# Shaping an antibody against a clostridial DUF192 protein

The starting design is an antibody Fv set against a DUF192 domain-containing protein from Clostridia. Every structure and binding effect described here is computed, not measured.

Target: MKIINATKQQVICTEISIADTFIRRFLGLMGKKEIPPGKGLIITPCNSIHTFFMRMPLDIIFIDKNNIALHVIENLQPWRISPVILNARSVIEVPSGTVKKTGTTQGDRLEIV

Starting design: VH: QVQLVQSGAEVKKPGSSVKVSCKASGGSLSNSLISWVRQAPGQGLEWMGWILRLFGETNYAQKFQGRVIITADESSNTAYMELNSLKSEDTAVYYCAKSHGKVVEDNNDPDKGGFEIWGQGTMVTVSS VL: DIVLTQTPLSLPVSLGDQASISCRSSQSLDSENGNIQLHWYLQKPGQSPKLLIYKVSNRASGVPDRFSGSGSGTDFTLKISRVEAEDLGVYFCSQASPDGTITFGAGTKLELK

Backbone model:
């Protein structure tokens, strides 16, 4: 599965992992130093994340149930806690720089294909 | 400034349990990674586990898995460590320590992975 | 599972000496983005540990500039350019691993000759 920014016609990532137990563990990132280029993690349900124990900064995209980007955080450093985004259904974690490269902003429609 | 104040010293018999408290004053534990670290007399530091209360997340060192339970109560701003099936080798000073988690979007903020604030320690003596 | 090996275990010094303490990890602590979670603490007799150096080389608040940290991969060093009486005690290195585990070195006792 991949994630596409349909509004900007850009590929956000080509391969995703899905985590539904993120609160207990960093399922896609447990024991890993980083997210490889072109890959991503979707955490669902989720409206806030943390980066404790991460060894790399991440780009974070909060999306609603219709895959509309509600909030975007670029280059979130390790040992941080995100804001709570009340209407967010899922959180996408991708390598730092992905949001800038794809021009992804609040209001963009994403597709998970 | 946050300070961590721990419960008083305890003397326990082998086979019993102990529950040590760690109360934050001057700030909240909500945005913190709270670890428990023990030190047997004359020995080094040994990590037991942590809790990240805001996310309901815990992790335990393999050595203590099944014997330790780390919890936190948001309303009292207090973290707890319970150690079961005590043995004489569990005699140690038990510390709580916090690592700062900051709610920020700025990549220029100090990145801190260390334990910035420690409780005063709680001596637990296990003897017959 | 990452073991940290400190050398020496005891370091006798005279005041004004330069001191050097080694911490070696059983696995590389490197990250592509340089976020190495290796830290140094000082514990004085009867006190809780205090954070000295975080992320290899960053001094914690109030730590004098005579303390410096360096290293990468598996080899890390804490240096004190001119030992003062308040520097005596036990020094620990620690690491936080991406799998959420934390380990400490066995400690190095800095003591007067």
């Amino acid at each position: 599965m991949k994630i596409i920014n349909a509004t900007k016609q850009q590929v956000i990532c080509t391969e995703i992992s899905i985590a539904d137990t993120f609160i207990r563990r960093f399922l896609g990132l447990m024991g890993k130093k980083e997210i490889p280029p072109g890959k991503g993690l979707i955490i669902t349900p989720c409206n806030s994340i943390h980066t404790f124990f991460m060894r790399m900064p991440l780009d974070i995209i909060f999306i609603d149930k219709n895959n509309i980007a509600l909030h975007v955080i670029e280059n979130l450093q390790p040992w941080r806690i995100s804001p709570v985004i009340l209407n967010a259904r899922s959180v996408i974690e991708v390598p730092s720089g992905t949001v800038k490269k794809t021009g992804t902003t609040q209001g963009d429609r994403l597709e998970i294909v | 400034q946050v300070q961590l104040v721990q419960s008083g010293a305890e003397v326990k018999k082998p086979g019993s349990s102990v529950k040590v408290s760690c109360k934050a004053s001057g700030g909240s534990l909500s945005n913190s990674l709270i670890s428990w670290v023990r030190q047997a007399p004359g020995q080094g530091l040994e990590w037991m586990g942590w809790i990240l209360r805001l996310f309901g997340e815990t992790n335990y060192a393999q050595k203590f898995q099944g014997r330790v339970i780390i919890t936190a109560d948001e309303s009292s701003n207090t973290a707890y460590m319970e150690l079961n099936s005590l043995k004489s080798e569990d005699t140690a000073v038990y510390y709580c320590a916090k690592s700062h988690g900051k709610v920020v979007e700025d990549n220029n903020d100090p990145d801190k992975g260390g334990f910035e604030i420690w409780g005063q320690g709680t001596m637990v003596t296990v003897s017959s | 599972d990452i073991v940290l090996t400190q050398t020496p275990l005891s370091l006798p010094v005279s005041l004004g000496d330069q001191a050097s303490i080694s911490c070696r990890s059983s696995q590389s602590l490197d990250s592509e983005n340089g976020n190495i979670q290796l830290h140094w603490y000082l514990q004085k007799p009867g006190q809780s540990p205090k954070l000295l150096i975080y992320k290899v080389s960053n001094r914690a608040s109030g730590v004098p500039d005579r303390f410096s940290g360096s290293g990468s991969g598996t080899d890390f060093t804490l240096k004190i350019s001119r030992v003062e009486a308040e520097d005596l005690g036990v020094y620990f290195c620690s690491q936080a691993s991406p799998d959420g585990t934390i380990t400490f070195g066995a400690g190095t006792k800095l003591e007067l000759k």

The prefixes H: and L: mark the antibody's heavy and light chains, each numbered sequentially. Unprefixed residues belong to the target.

The antibody rests mainly on two target loops. Its CDR-H1 and CDR-H2 meet His50, Phe52 and Phe53, while CDR-H3 runs alongside Trp79, Arg80 and Ile81. The light chain covers Phe53, Arg55, Pro57, Pro78 and Trp79. Each variant is built on the current lead, the best design so far, and compared with it.

## Variant 1

The swaps are H:leucine 54 to methionine, L:asparagine 35 to serine, L:glycine 100 to phenylalanine and L:isoleucine 102 to asparagine. H:Leu54 touches Ile81, L:Asn35 touches Pro78, and L:Ile102 lies against Phe53, which L:Gly100 grazes.

The set is predicted to weaken binding greatly, and no reliable pose emerges. A polar amide may be a poor partner for the Phe53 ring.

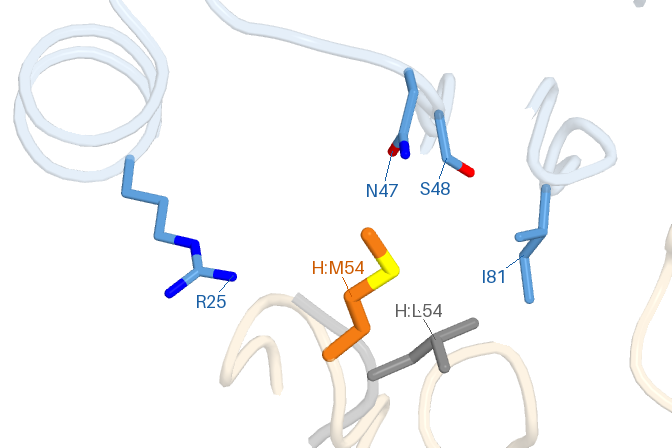
H:leucine 54 to methionine near Ser48 and Ile81, with the old side chain gray, the new one orange and target residues blue. Each close-up shows one of several predicted models, with close polar atoms joined by dashes; some don't hold up in repeat predictions, and the text doesn't count them.

## Variant 2

This variant takes H:histidine 100 to proline, H:lysine 112 to aspartate, H:glycine 113 to aspartate and L:asparagine 35 to tyrosine. H:His100 brushes Phe52 and Trp79, H:Lys112 has no steady partner, H:Gly113 grazes Trp79, and L:Asn35 touches Pro78.

The model reports improved binding, making this the current lead. H:Asp113 forms a salt bridge with Arg80, and H:Asp112 makes a backbone hydrogen bond to it. L:Tyr35 spreads across Arg55, Met56, Pro57 and Pro78 and hydrogen-bonds to Gln77. H:Pro100 remains marginal, and H:Asn31 loses Ile81. Charge pairing and broader packing probably help, though their shares cannot be separated.

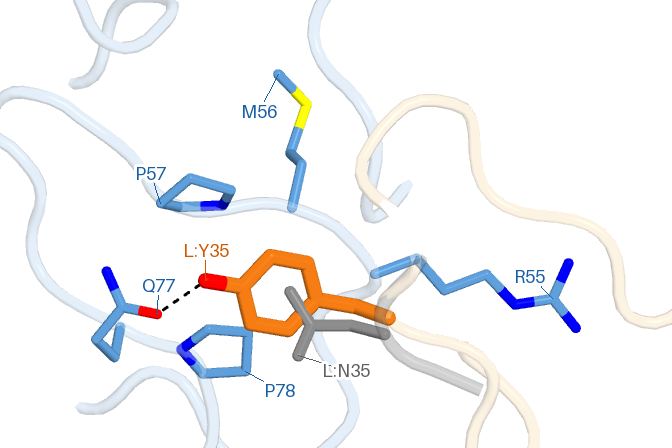
L:asparagine 35 to tyrosine among Arg55, Met56, Pro57, Gln77 and Pro78.

## Variant 3

The swaps are H:leucine 52 to histidine, H:serine 99 to leucine, H:valine 104 to isoleucine and L:serine 97 to arginine. H:Leu52 contacts His50 and Phe52, H:Ser99 meets Trp79, and L:Ser97 grazes Phe53. H:Val104 touches Leu76 and Arg80 and bonds to the Ile81 backbone.

In simulation, the variant binds far less favorably and lacks a trustworthy pose. Added bulk may crowd the aromatic residues.

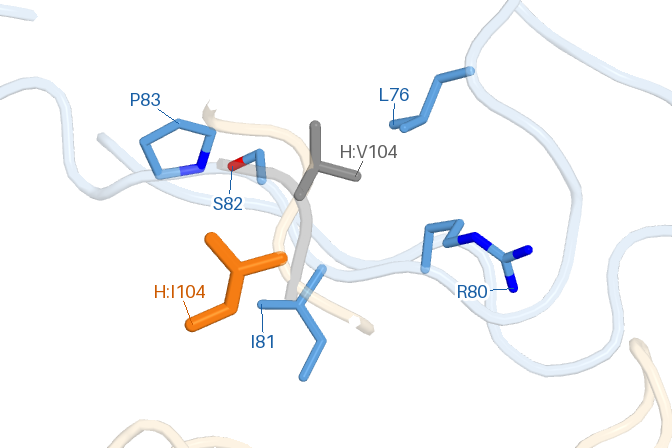
H:valine 104 to isoleucine beside Leu76, Arg80 and Ile81.

## Variant 4

Here the swaps are H:serine 32 to leucine, H:phenylalanine 115 to lysine, L:glutamine 37 to methionine and L:serine 97 to histidine. Neither heavy-chain residue has a steady contact. L:Gln37 hydrogen-bonds to Trp79 and the Met54 backbone, and L:Ser97 grazes Phe53.

Introducing these is expected to raise binding, and all four carry forward. L:Met37 gives up the hydrogen bonds but stays against Trp79, perhaps because a flexible nonpolar chain suits the indole. L:His97 only brushes Phe53 and Arg55, and the heavy-chain pair gains no contacts, so the cause remains uncertain.

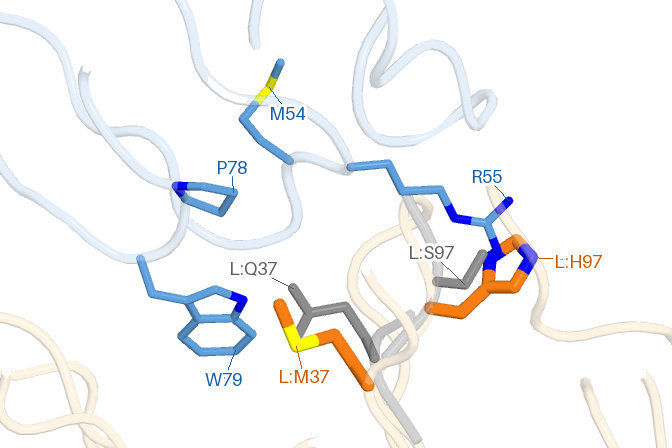
L:glutamine 37 to methionine and L:serine 97 to histidine near Met54, Arg55 and Trp79.

## Variant 5

This variant takes H:tryptophan 50 to tyrosine, L:aspartate 30 to glutamine and L:aspartate 99 to glutamine. H:Trp50 lies against Phe53, L:Asp30 grazes Arg55, and L:Asp99 touches Leu29.

The swaps sharply weaken predicted binding, leaving the pose unresolved. A smaller ring may cover Phe53 less well, and two negative charges vanish near a basic surface.

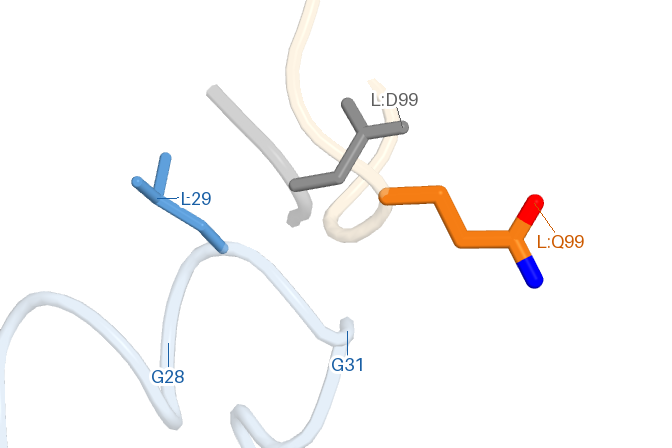
L:aspartate 99 to glutamine, overlaid on the current lead's pose near Gly28, Leu29 and Gly31.

## Variant 6

The swaps are H:phenylalanine 55 to tryptophan, H:aspartate 113 to tyrosine, L:tyrosine 35 to valine and L:aspartate 99 to leucine. H:Phe55 nestles among Ser48, Ile49, His50 and Ile81. H:Asp113 pairs with Arg80, L:Tyr35 spans the Pro57 and Pro78 patch, and L:Asp99 touches Leu29.

The model reports severely impaired binding and no dependable pose. Tyrosine cannot replace the salt bridge, nor valine a ring's reach, and either loss could contribute.

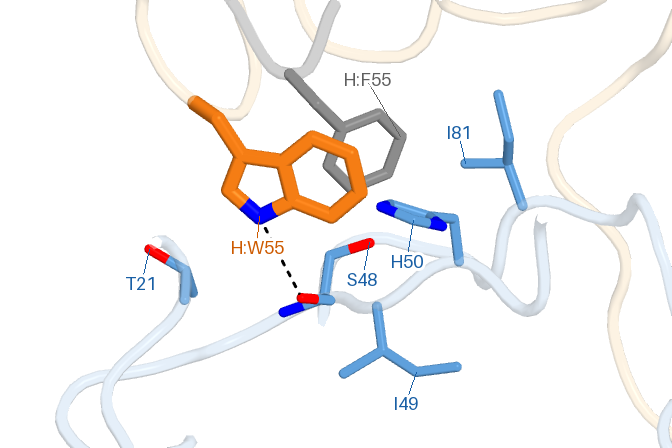
H:phenylalanine 55 to tryptophan among Ser48, Ile49, His50 and Ile81.

## Variant 7

Next come H:serine 99 to valine, H:lysine 102 to phenylalanine, H:glutamate 105 to asparagine and L:serine 31 to tryptophan. H:Ser99 meets Trp79, H:Lys102 bonds to the Ile81 backbone, and L:Ser31 touches Arg55. H:Glu105 skims His71, Ile73 and Pro83.

The simulated variant binds far less favorably. H:Val99 keeps Trp79, H:Phe102 adds Arg80, and L:Trp31 adds Glu34, while H:Asn105 disengages. Elsewhere, H:Leu33 loses Trp79, H:Val103 loses Ile81, and L:Asn33 loses Met56. The larger side chains may win contacts by displacing their neighbors.

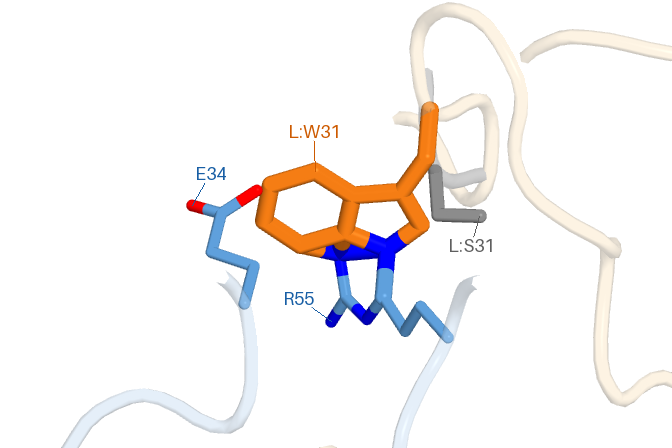
L:serine 31 to tryptophan beside Glu34 and Arg55.

## Variant 8

The swaps are H:leucine 33 to phenylalanine, H:leucine 52 to isoleucine, H:valine 104 to threonine and L:isoleucine 102 to valine. H:Leu33 contacts Phe52, Phe53 and Trp79, and H:Leu52 contacts His50 and Phe52. H:Val104 lies along Arg80 and Ile81, and L:Ile102 against Phe53.

Introducing them is expected to lower binding. The heavy-chain replacements keep their partners, but the shorter L:Val102 hardly reaches Phe53. That thinner packing is a plausible cause.

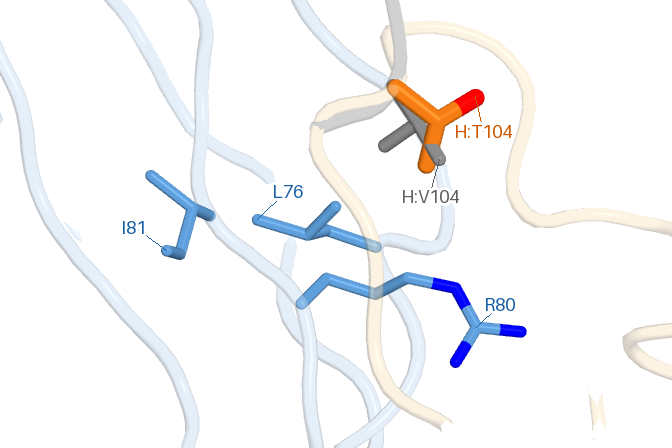
H:valine 104 to threonine beside Leu76, Arg80 and Ile81.

## Variant 9

This variant takes H:leucine 33 to tryptophan, H:leucine 52 to threonine, H:valine 104 to leucine and L:glycine 100 to isoleucine. The leucines share Phe52, H:Val104 adjoins Arg80, and L:Gly100 grazes Phe53.

The set is predicted to weaken binding greatly, with no credible pose. Tryptophan may overfill the space beside the aromatic cluster, while threonine offers it less nonpolar surface.

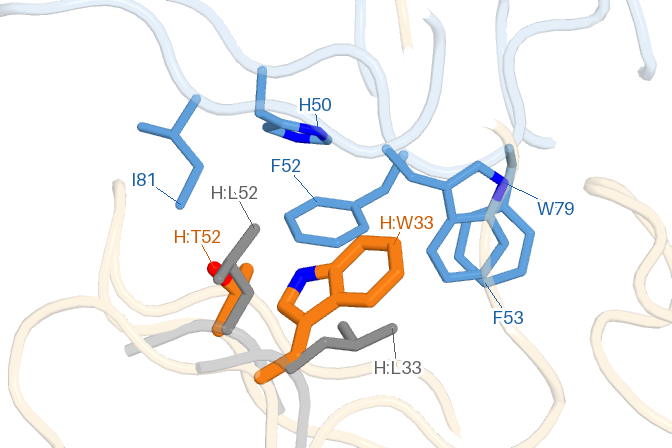
H:leucine 33 to tryptophan and H:leucine 52 to threonine, overlaid on the current lead's pose near His50, Phe52, Phe53 and Trp79.

## Variant 10

The swaps are H:leucine 33 to isoleucine, H:serine 99 to glutamine and H:glutamate 105 to leucine. H:Leu33 and H:Ser99 both touch Trp79, and H:Glu105 skims Pro83.

The model reports much poorer binding and cannot settle on a pose. Isoleucine matches leucine's size but branches earlier, so shape may matter here. Glutamine may also crowd Trp79.

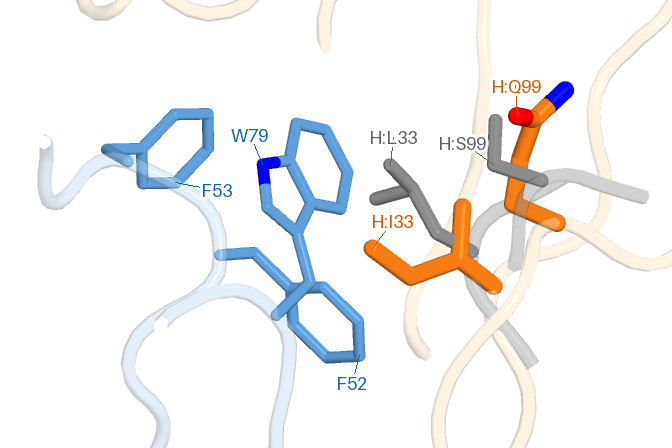
H:leucine 33 to isoleucine and H:serine 99 to glutamine near Phe52, Phe53 and Trp79.

## Variant 11

Here the swaps are H:threonine 58 to glutamine, H:glutamate 105 to isoleucine and L:aspartate 99 to methionine. H:Thr58 makes a backbone hydrogen bond to Arg25, H:Glu105 skims Pro83, and L:Asp99 touches Leu29.

In simulation, the variant binds far less favorably, and its placement is uncertain. These peripheral contacts do not explain so large a drop.

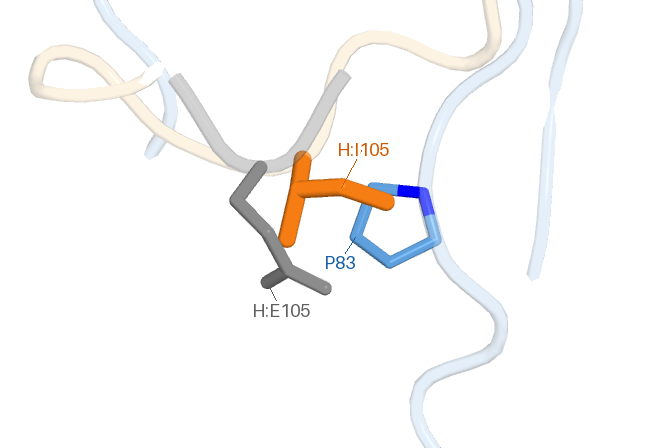
H:glutamate 105 to isoleucine beside Pro83.

## Variant 12

This variant takes H:leucine 52 to tyrosine, H:valine 104 to alanine, L:proline 98 to lysine and L:aspartate 99 to glutamate. The old residues touch, respectively, His50 and Phe52; Arg80 and Ile81; Gly31, Lys33 and Arg55; and Leu29.

Introducing these is expected to lower binding steeply, and no reliable pose results. Replacing proline may loosen CDR-L3, and lysine brings positive charge toward two basic residues.

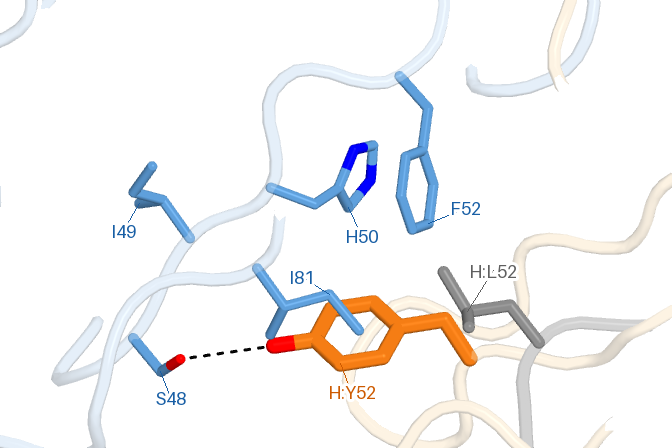
H:leucine 52 to tyrosine near His50, Phe52 and Ile81.

## Variant 13

The swaps are L:serine 31 to tyrosine, L:glutamate 32 to asparagine, L:methionine 37 to valine and L:histidine 97 to leucine. L:Ser31 touches Arg55, L:Glu32 grazes Glu34, L:Met37 lies against Trp79, and L:His97 brushes Phe53 and Arg55.

Predicted binding weakens greatly, without a dependable pose. Valine may fall short of Trp79, and a ring at L:31 may intrude, as suspected in variant 7.

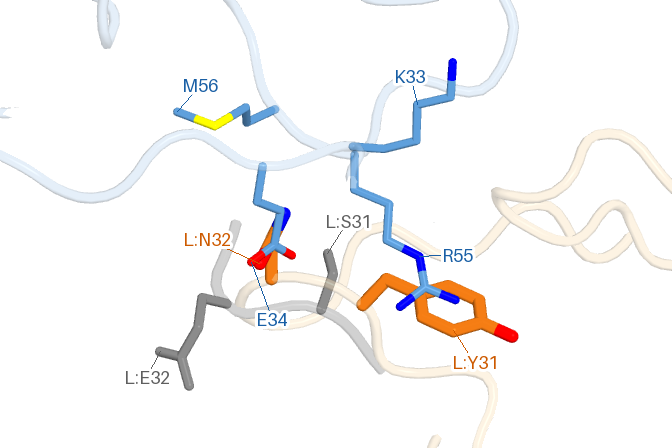
L:serine 31 to tyrosine and L:glutamate 32 to asparagine, overlaid on the current lead's pose near Lys33, Glu34 and Arg55.

## Variant 14

Next come H:phenylalanine 55 to leucine, H:valine 103 to isoleucine, H:glutamate 105 to aspartate and L:proline 98 to glycine. H:Phe55 and H:Val103 both contact Ile81, H:Glu105 skims Pro83, and L:Pro98 meets Lys33 and Arg55.

The model reports severely impaired binding and an unresolved pose. Together with variant 6, this suggests that H:55 suits phenylalanine's size and shape. Glycine could also make CDR-L3 too flexible.

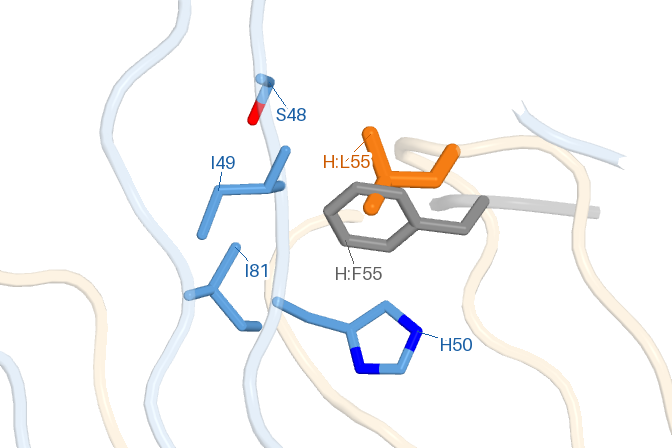
H:phenylalanine 55 to leucine among Ser48, Ile49, His50 and Ile81.

## Variant 15

The swaps are H:lysine 102 to arginine, H:valine 103 to arginine, L:alanine 96 to aspartate and L:proline 98 to arginine. The heavy-chain pair contacts Ile81, L:Ala96 touches Phe53 and Trp79, and L:Pro98 meets Lys33 and Arg55.

The simulated variant binds far less favorably and finds no convincing pose. Burying aspartate against aromatic rings is probably costly, and the arginines approach an already basic surface.

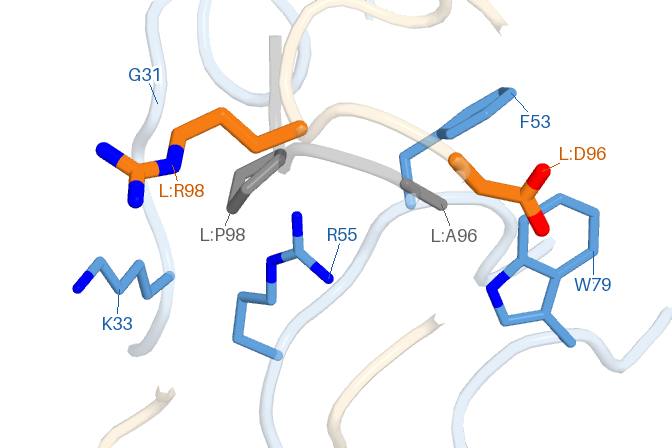
L:proline 98 to arginine and L:alanine 96 to aspartate near Lys33, Phe53, Arg55 and Trp79.

## Variant 16

This variant takes H:serine 28 to threonine, H:isoleucine 34 to leucine and H:arginine 53 to serine. None of these residues touches the target steadily.

Introducing them is expected to raise binding, and the variant becomes the current lead. The new residues make no steady contacts either, so contacts cannot explain the gain. Subtle loop repositioning or reduced positive charge might.

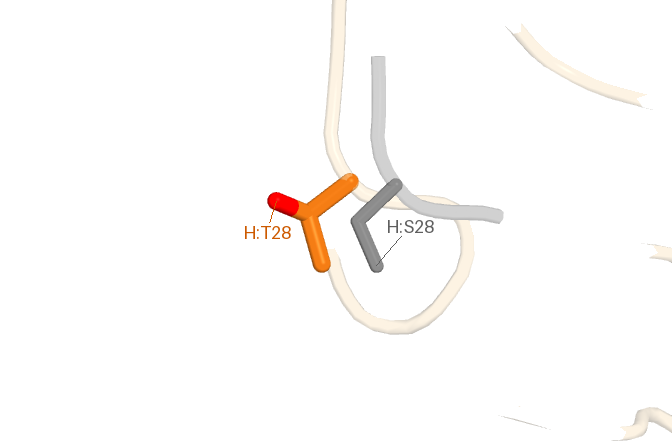
H:serine 28 to threonine, with no target residue close enough to draw.

## Variant 17

The swaps are H:leucine 33 to proline, L:tyrosine 35 to asparagine, L:methionine 37 to glutamine and L:histidine 97 to serine. H:Leu33 and L:Met37 contact Trp79, L:Tyr35 spans Pro57 and Pro78, and L:His97 brushes Phe53 and Arg55.

The set is predicted to weaken binding greatly, leaving no trustworthy pose. The light-chain swaps restore starting residues, probably forfeiting tyrosine's broad packing, and proline may distort CDR-H1.

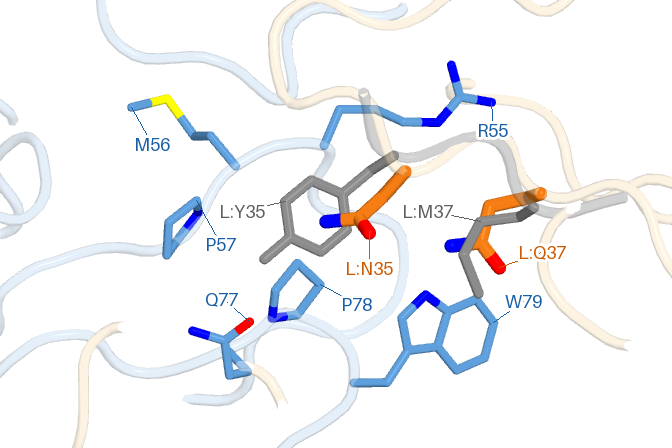
L:tyrosine 35 to asparagine and L:methionine 37 to glutamine, overlaid on the current lead's pose near Pro57, Gln77, Pro78 and Trp79.

## The resulting design

Variant 16 is the best overall, carrying its own swaps and those of variants 2 and 4. Its predicted binding is far better than the starting design's, though the modelled interface is only moderately confident.

Final design: VH: QVQLVQSGAEVKKPGSSVKVSCKASGGTLSNLLLSWVRQAPGQGLEWMGWILSLFGETNYAQKFQGRVIITADESSNTAYMELNSLKSEDTAVYYCAKSPGKVVEDNNDPDDDGKEIWGQGTMVTVSS VL: DIVLTQTPLSLPVSLGDQASISCRSSQSLDSENGYIMLHWYLQKPGQSPKLLIYKVSNRASGVPDRFSGSGSGTDFTLKISRVEAEDLGVYFCSQAHPDGTITFGAGTKLELK

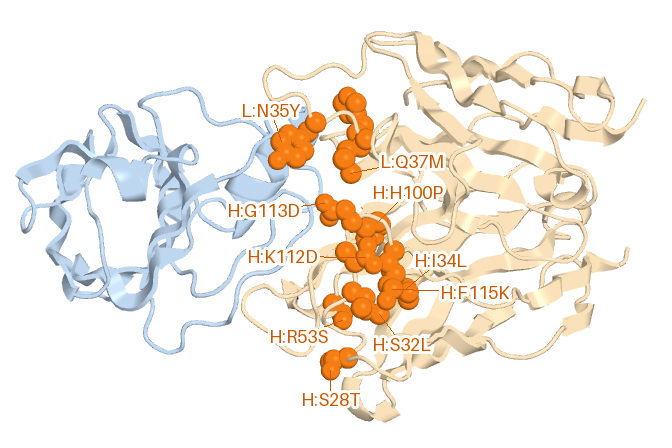
The final complex, with the target pale blue, the binder pale orange and side chains that differ from the start as orange spheres.

## What the target wants

Because swaps always come in groups, individual preferences are inferences. Around Phe52, Phe53 and Trp79, the predictions favor closely fitted nonpolar side chains: H:Leu33, H:Trp50, H:Leu52, L:Met37, L:Ala96 and L:Ile102, with a small serine at H:99. They favor H:Phe55 between His50 and Ile81, and L:Tyr35 across Pro57 and Pro78, hydrogen-bonded to Gln77.

The favored design pairs acids with arginines, H:Asp113 with Arg80 and H:Glu57 with Arg25. It also holds the Ile81 backbone through H:Lys102 and H:Val104, and sets the rigid, uncharged L:Pro98 against Lys33 and Arg55.

The predictions disfavor added bulk at H:99 or L:31, charge against the aromatic cluster, and positive side chains near Lys33 and Arg55. Even conservative swaps of the core leucines appear only in variants predicted to bind less well, whereas residues just outside the interface seem to offer room for improvement.